# Fitting a minibinder to a C-glycoside deglycosidase beta subunit domain

The surface covered by the binder consisted mostly of loops, together with the target's N-terminus and a short stretch of strand. It belonged to a C-glycoside deglycosidase beta subunit domain-containing protein from Streptomyces.

Target sequence: MFPDRLIVPEELGVEEDAGGATAVTFRVRLPWYRALPMDGLHLSDVAFDGRPVASDRLDVEIDGTWRPYEDVAGLRDAWWFVLDPLRVRVRGLEPVADGEHKVTATVGARVPYIVLGTEALVIKETLTRALPLNARSAA

The binder was a 67-residue miniprotein with three helices.

Starting sequence: NRYKRMTRAEREEYERKQYKYLDKFFEDFKILGIEEAEKILLEEAENGEYDKEFVEKFIYSIEKLFR

Folding the sequences together gives this model.
Amino acid sequence: MFPDRLIVPEELGVEEDAGGATAVTFRVRLPWYRALPMDGLHLSDVAFDGRPVASDRLDVEIDGTWRPYEDVAGLRDAWWFVLDPLRVRVRGLEPVADGEHKVTATVGARVPYIVLGTEALVIKETLTRALPLNARSAA
Amino acid sequence: NRYKRMTRAEREEYERKQYKYLDKFFEDFKILGIEEAEKILLEEAENGEYDKEFVEKFIYSIEKLFR
Repeated sequence: MFPDRLIVPEELGVEEDAGGATAVTFRVRLPWYRALPMDGLHLSDVAFDGRPVASDRLDVEIDGTWRPYEDVAGLRDAWWFVLDPLRVRVRGLEPVADGEHKVTATVGARVPYIVLGTEALVIKETLTRALPLNARSAA
Repeated sequence: NRYKRMTRAEREEYERKQYKYLDKFFEDFKILGIEEAEKILLEEAENGEYDKEFVEKFIYSIEKLFR
């Protein structure tokens, strides 16, 4: 829920990844009205300028440390709060020009205290947002 | 920025107080079904108990999952 605020409307971050390719960063908000365990994070349908991004190219920042998205399911005692956006990093990009870029993501969270049917609810929202990149001001 | 200085327990309690009525919606959903739960929530918002615009957006989001 809250699709209009799912992706924070701010400048893209840009950096060099470990392989020497370009990485970009953006922030996403919890698509729920209360804090949820981080181990229920779902990221899917991620695209940059309409080009799909494989999940093994995604990192999330937890407590100041970048972690591969695939490792998030194993976290314990990490929480995602409504007013505390999560940083996401997309690795392995071609060089990215200054200007506006489209970021698409489906962001989900498992709600462990709501079981409708046989499994806990997974709330998901999808947004595409144009975000500015200014490489000169991003150090 | 006060929110970021809170402990986990303080943040959880702050959020719980703000949205306790939505937890009740899911309790009603389980017992009465989605249509009756939505009706109750909307009636309460119409009576001024909650932000009606927010409640309408919440209901729209929930309906997308089940309809």

Every structure and every effect on binding described here came from computation, not experiment. Each mutant of the binder was built from the best design so far and compared with it.

## Helices 1 and 3

Following R16Q and L22F, the binder was predicted to bind more weakly. These mutations removed a positive charge from helix 1 and added an aromatic ring. Neither the starting design nor the mutant could be placed reliably on the target, so no contact explained the decline. Both were dropped.

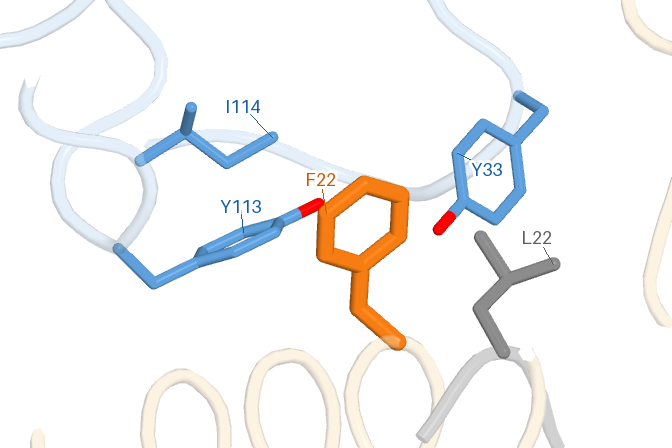
L22F near target Y33, Y113 and I114, with the old binder overlaid on the new pose, the old side chain gray, the new one orange and target residues blue. The close-ups each come from a single predicted structure, whose polar contacts are dashed; the description keeps to bonds found in a majority of the models.

The mutant carrying F54E and F58Y was likely a looser binder than the starting design. On helix 3, one phenylalanine became an acid and the other gained a hydroxyl. Losing hydrophobic surface may have hurt, but the binding geometry remained uncertain. Both phenylalanines stayed.

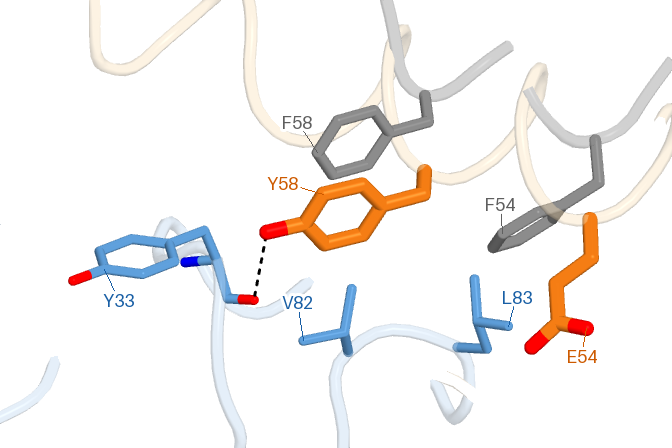
F54E and F58Y near target Y33, V82 and L83, with the old binder overlaid on the new pose.

With R11F and E15D in place, the modelled binder appeared to underperform the starting design. Helix 1 traded a cation for a ring and had an acidic side chain shortened. Again there was no trustworthy complex to interpret, and the pair was set aside.

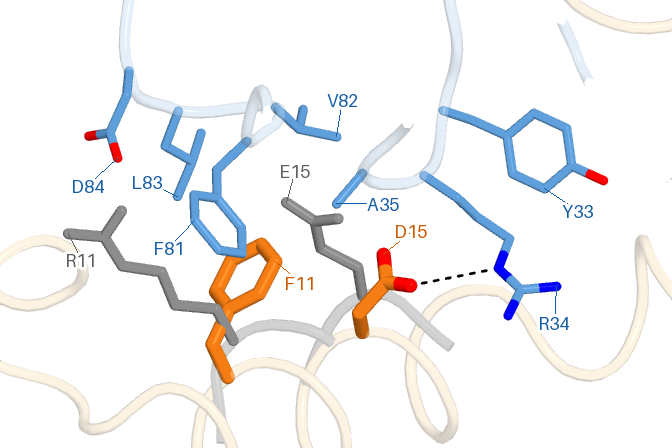
R11F and E15D with target Y33 to A35 and F81 to D84.

R8K, F26V and Y60W together were predicted to improve binding, and the binder now took up a well-defined position. Its W60, on helix 3, lay against target F2, P3, P31, I123 and E125, a largely nonpolar group suited to a broad indole ring. On helix 1, binder K8 rested against target W79 and F81, while binder V26 made no lasting contact. The tryptophan was a plausible contributor, but its effect was not isolated. All three were carried forward.

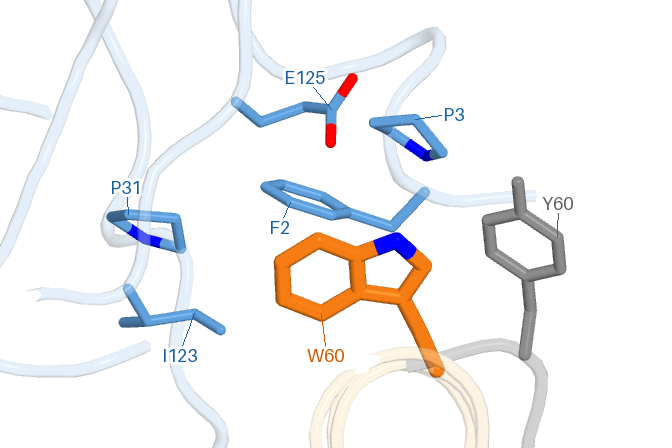
Y60W with target F2, P3, P31, I123 and E125, the old binder overlaid on the new pose.

## Around the target's N-terminus and strand

For K57N, the prediction was better binding. The lysine on helix 3 had hydrogen-bonded to the backbone of target L30 and V82, but it also held a positive charge close to target R29. Asparagine kept the bond to target L30 and added bonds to target R5 and the backbone of target W32. A short, neutral amide probably suited this site because it could donate and accept hydrogen bonds without repelling the arginines. Elsewhere, binder L42 and I59 gained contact with target M1, while binder W60 left target I123. K57N was kept.

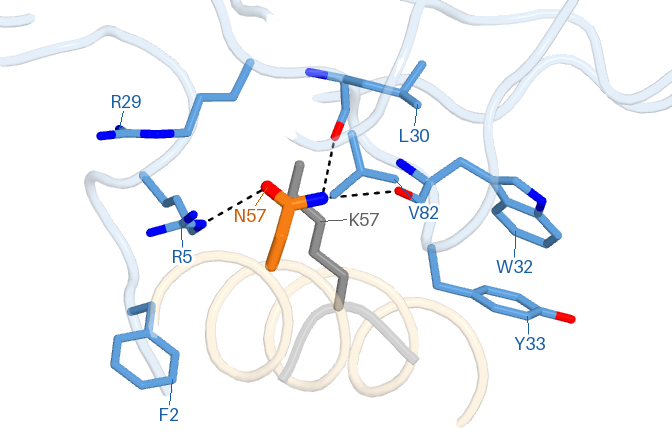
K57N with target F2, R5, R29, L30, W32, Y33 and V82.

Following E38R and E63Q, computed binding was weaker. On helix 2, binder E38 had only grazed target M1, and arginine found no regular partner. On helix 3, glutamine moved a hydrogen bond from the backbone of target M1 to that of target F2. Binder E53 and N57 also lost hydrogen bonds to target R5, which may have been the greater cost. Neither mutation was retained.

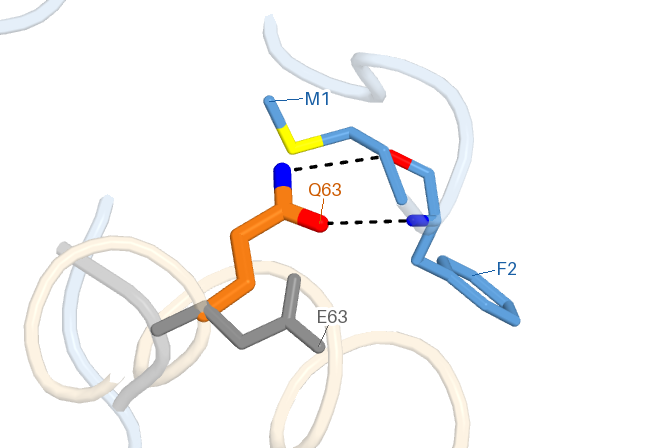
E63Q with target M1 and F2.

The mutant combining N57Q, W60Q and E63W was predicted to bind far more loosely than the best design so far, and could no longer be positioned with confidence. Binder W60 had been nestled among target F2, R5, L6, R29, L30 and P31, with a hydrogen bond to target E125. Glutamine could hardly fill that space, and a longer amide at binder position 57 may have mismatched the target backbone. The blame could not be divided among the three, and all were discarded.

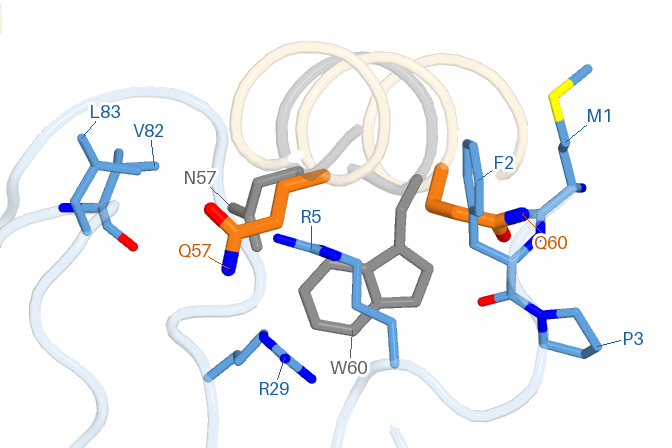
N57Q and W60Q near target M1, F2, P3, R5, R29, V82 and L83, with the mutant overlaid on the earlier pose.

With E15D and K64L in place, the binder was expected to outbind the best design so far. Leucine on helix 3 gave up the lysine's salt bridge to target E125 but stayed against that residue and target I123, which binder L65 now reached too. A nonpolar patch plausibly suited this isoleucine in the strand. On helix 1, the shorter aspartate lost hydrogen bonds to the backbone of target V82 and L83 and only brushed target F81 and V82. The contacts suggested leucine as the source of the gain, though neither mutation was tested alone. Both were kept.

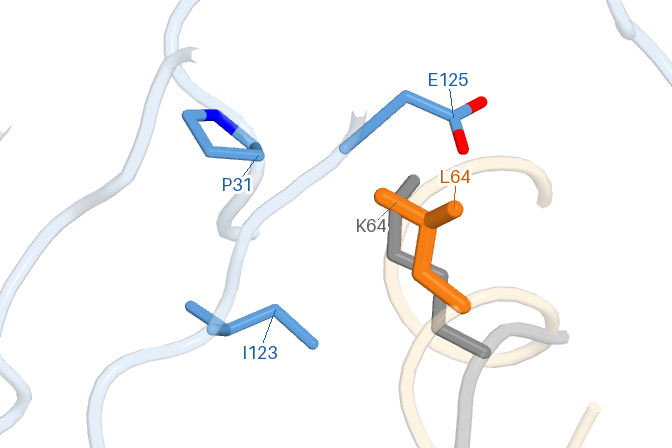
K64L with target P31, I123 and E125.

L42E, D51E and S61I probably impaired binding, according to the calculation. On helix 2, a leucine that had leaned on target F2 became an acid that only skimmed it. Binder loop position 51 lost its faint contact with target L83. Isoleucine on helix 3 covered target P31, W32 and Y33, where serine had met only W32, yet binder N57 lost its bond to the backbone of target L30. Added bulk may have displaced that neighboring interaction. The set was dropped.

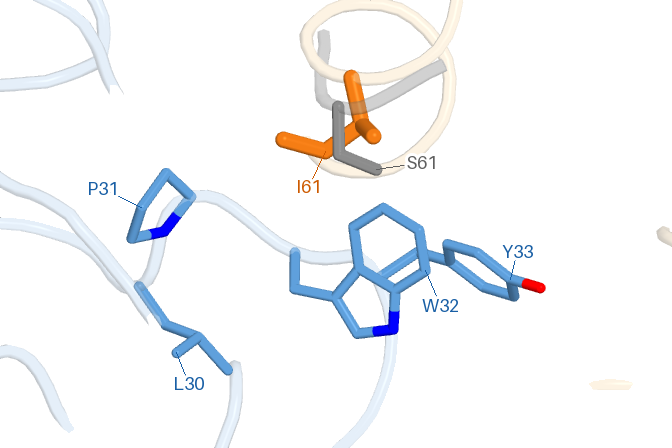
S61I with target L30, P31, W32 and Y33.

For Y19H, N57F and L64Y, the prediction was much worse binding. Histidine on helix 1 preserved a hydrogen bond to the backbone of target Y33, and binder Y64 still met target I123, though no longer target E125. Phenylalanine, however, replaced the hydrogen bonds of binder N57 with simple packing against target F2 and R29, and binder E53 lost its salt bridge to target R5. Dismantling this polar network seemed the likeliest cause. None of the three was kept.

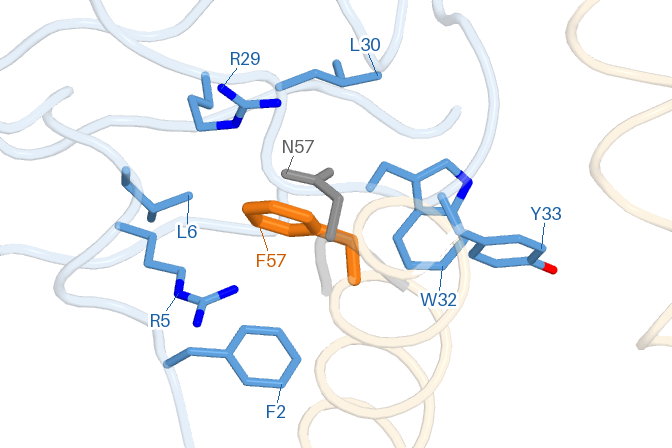
N57F with target F2, R5, L6, R29, L30, W32 and Y33.

## The target's F81 to D84 loop and its surroundings

Following R11K and E12A, the binder was predicted to bind more strongly. Both lay on helix 1. Lysine preserved the arginine's contact with target F81 and its salt bridge to target D84, while alanine touched F81 more lightly than glutamate had. Removing a carboxylate from beside an aromatic ring may have helped, but the contacts did not clearly account for the gain. Both were carried forward.

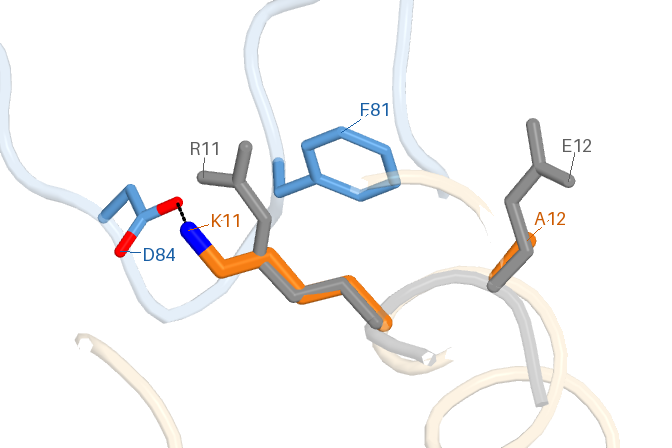
R11K and E12A with target F81 and D84.

The mutant with A12S and F54L was computed to be on par with the best design so far. Serine, like alanine, made only glancing contact with target F81. On helix 3, leucine covered target V82 and L83 as phenylalanine had, suggesting that this nonpolar patch did not require an aromatic partner. The pair was not adopted.

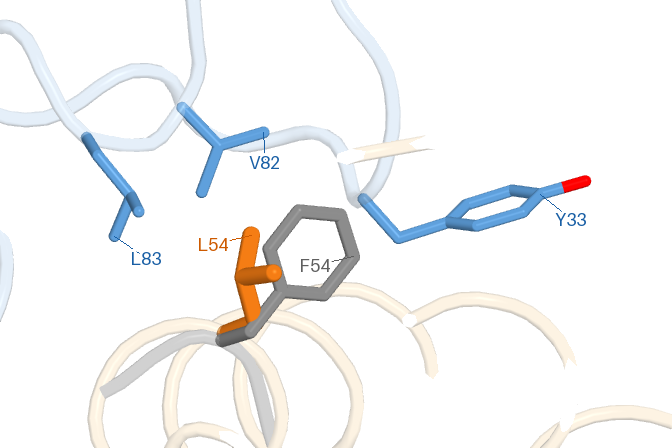
F54L with target Y33, V82 and L83.

With E53D in place, the modelled binder appeared to match the best design so far. The shorter acid on helix 3 retained the salt bridge and backbone hydrogen bond to target R5, and added a salt bridge to target R29 and contact with target L83. These additions brought no evident benefit, so either acid seemed adequate here. Glutamate remained.

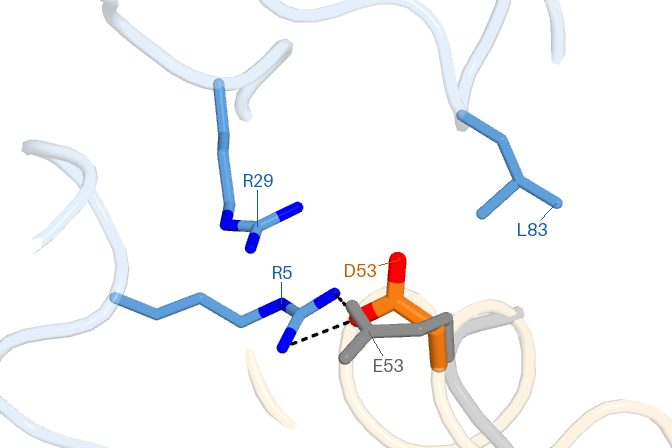
E53D with target R5, R29 and L83.

I31K probably made no difference to predicted binding. Neither side chain at this helix 1 position engaged the target consistently, which presumably explained why exchanging a hydrophobic residue for a charged one mattered so little. Isoleucine stayed.

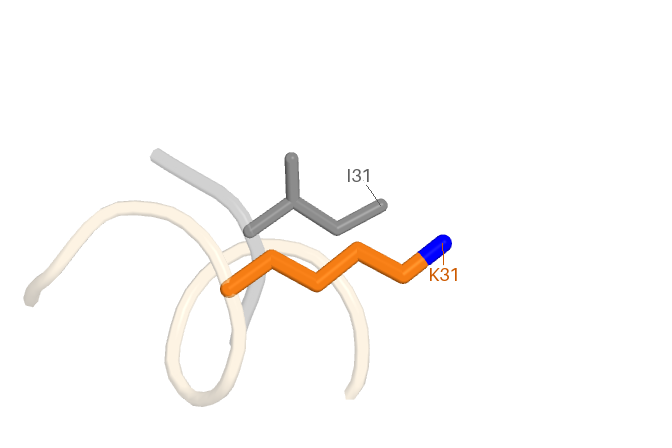
I31K, with no target residue near enough to be drawn.

For K8F and R67E, the prediction was essentially no change. Phenylalanine lost the lysine's hydrogen bond to the backbone of target D77 but lay against target W79 as well as F81. At the binder's C-terminus, charge reversal removed a salt bridge to target E125, while binder W60 regained a hydrogen bond to that residue. Gains and losses may have cancelled, and neither mutation was kept.

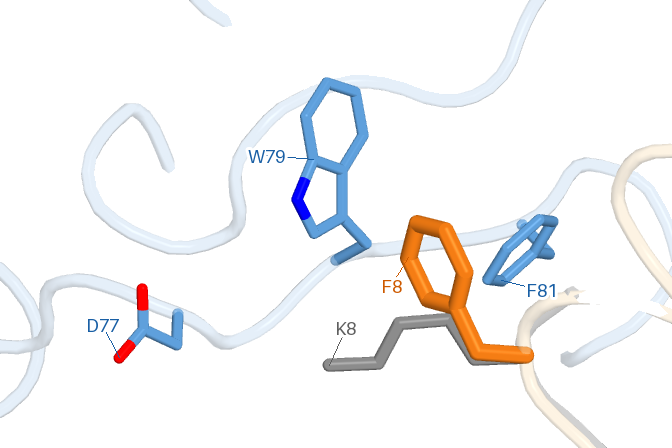
K8F with target D77, W79 and F81.

Following Y19A, L41V, E53D and E63Y, computed binding was stronger. Alanine on helix 1 sat against target Y33 and R34, where tyrosine had met only R34. Binder D53 kept its links to target R5 and reached target L83. Binder Y63 lost the glutamate's hydrogen bond to the backbone of target M1, and position 41 on helix 2 stayed out of contact. Elsewhere, binder Y3 gained hydrogen bonds to the backbone of target V82 and L83, perhaps because smaller side chains let the binder settle differently. Since E53D alone had been neutral, the gain apparently needed at least one of the other mutations. All four were kept.

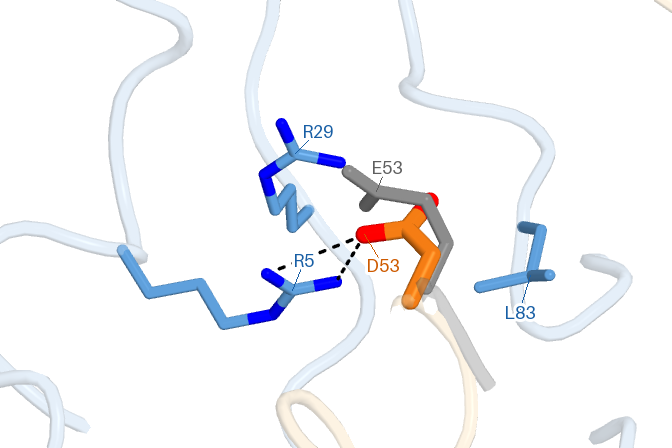
E53D in the combined mutant, with target R5, R29 and L83.

The mutant bearing D15N and L64S was predicted to be a far looser binder than the best design so far. Asparagine retained the bond to the backbone of target V82 and added contact with target A35 and F81, but binder Y3 lost its backbone bonds to target V82 and L83. Serine hydrogen-bonded to target E125 while giving up the leucine's contact with target I123. Either the lost nonpolar packing or the disturbed loop contacts could have caused the drop. Both mutations were rejected.

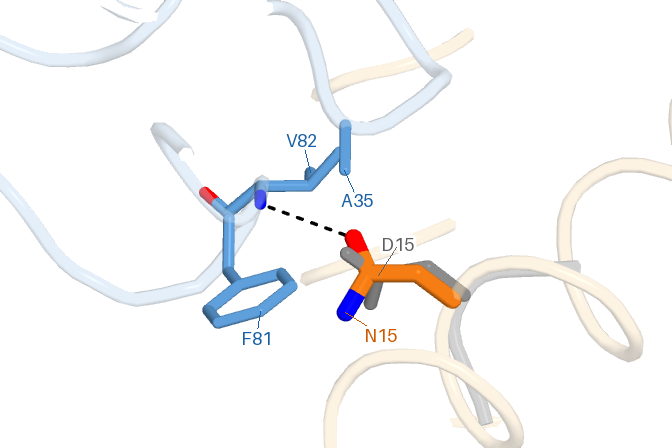
D15N with target A35, F81 and V82.

## The whole interface

The best design overall was the mutant that added Y19A, L41V, E53D and E63Y to the previously retained R8K, R11K, E12A, E15D, F26V, K57N, Y60W and K64L. It was predicted to bind far better than the starting design, with a confidently modelled interface.

Final sequence: NRYKRMTKAEKAEYDRKQAKYLDKFVEDFKILGIEEAEKIVLEEAENGEYDKDFVENFIWSIYLLFR

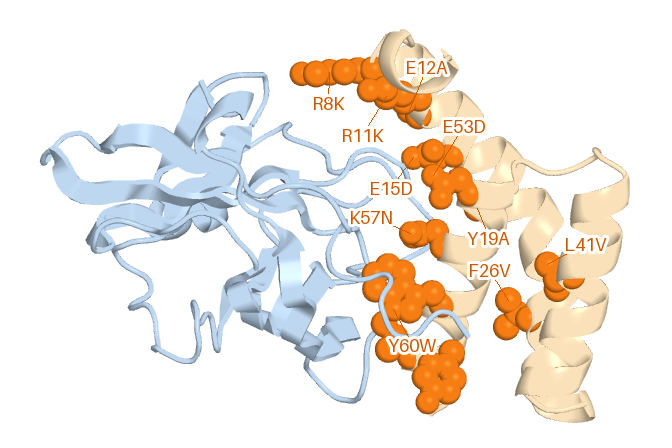
The final complex, with the target pale blue, the binder pale orange and side chains that differ from the start as orange spheres.

The predictions favored an interface centered on binder helix 3. The clearest preference was for asparagine at position 57, hydrogen-bonded to target R5 and the backbone of target L30 and W32. The other preferences rested largely on combined mutations and modelled contacts: tryptophan at binder position 60 among target F2, L6, L30 and P31, and leucines at 64 and 65 over target I123. Either acid served at binder position 53 opposite target R5, and either phenylalanine or leucine at 54 against target V82 and L83.

The binder's N-terminal loop and helix 1 extended this surface. Its Y3 and D15 bonded to the target backbone around V82, its K11 paired with target D84, and its D23 with target R34. Small side chains at binder positions 12 and 19 accompanied predicted gains.

The predictions argued against a positive charge at binder position 57. Mutants that enlarged its asparagine, put glutamine at 60 or put serine at 64 fared worst, although each carried other changes. New contacts alone did not ensure better predicted binding, and the favored designs kept both the polar network around target R5 and the nonpolar packing beside it.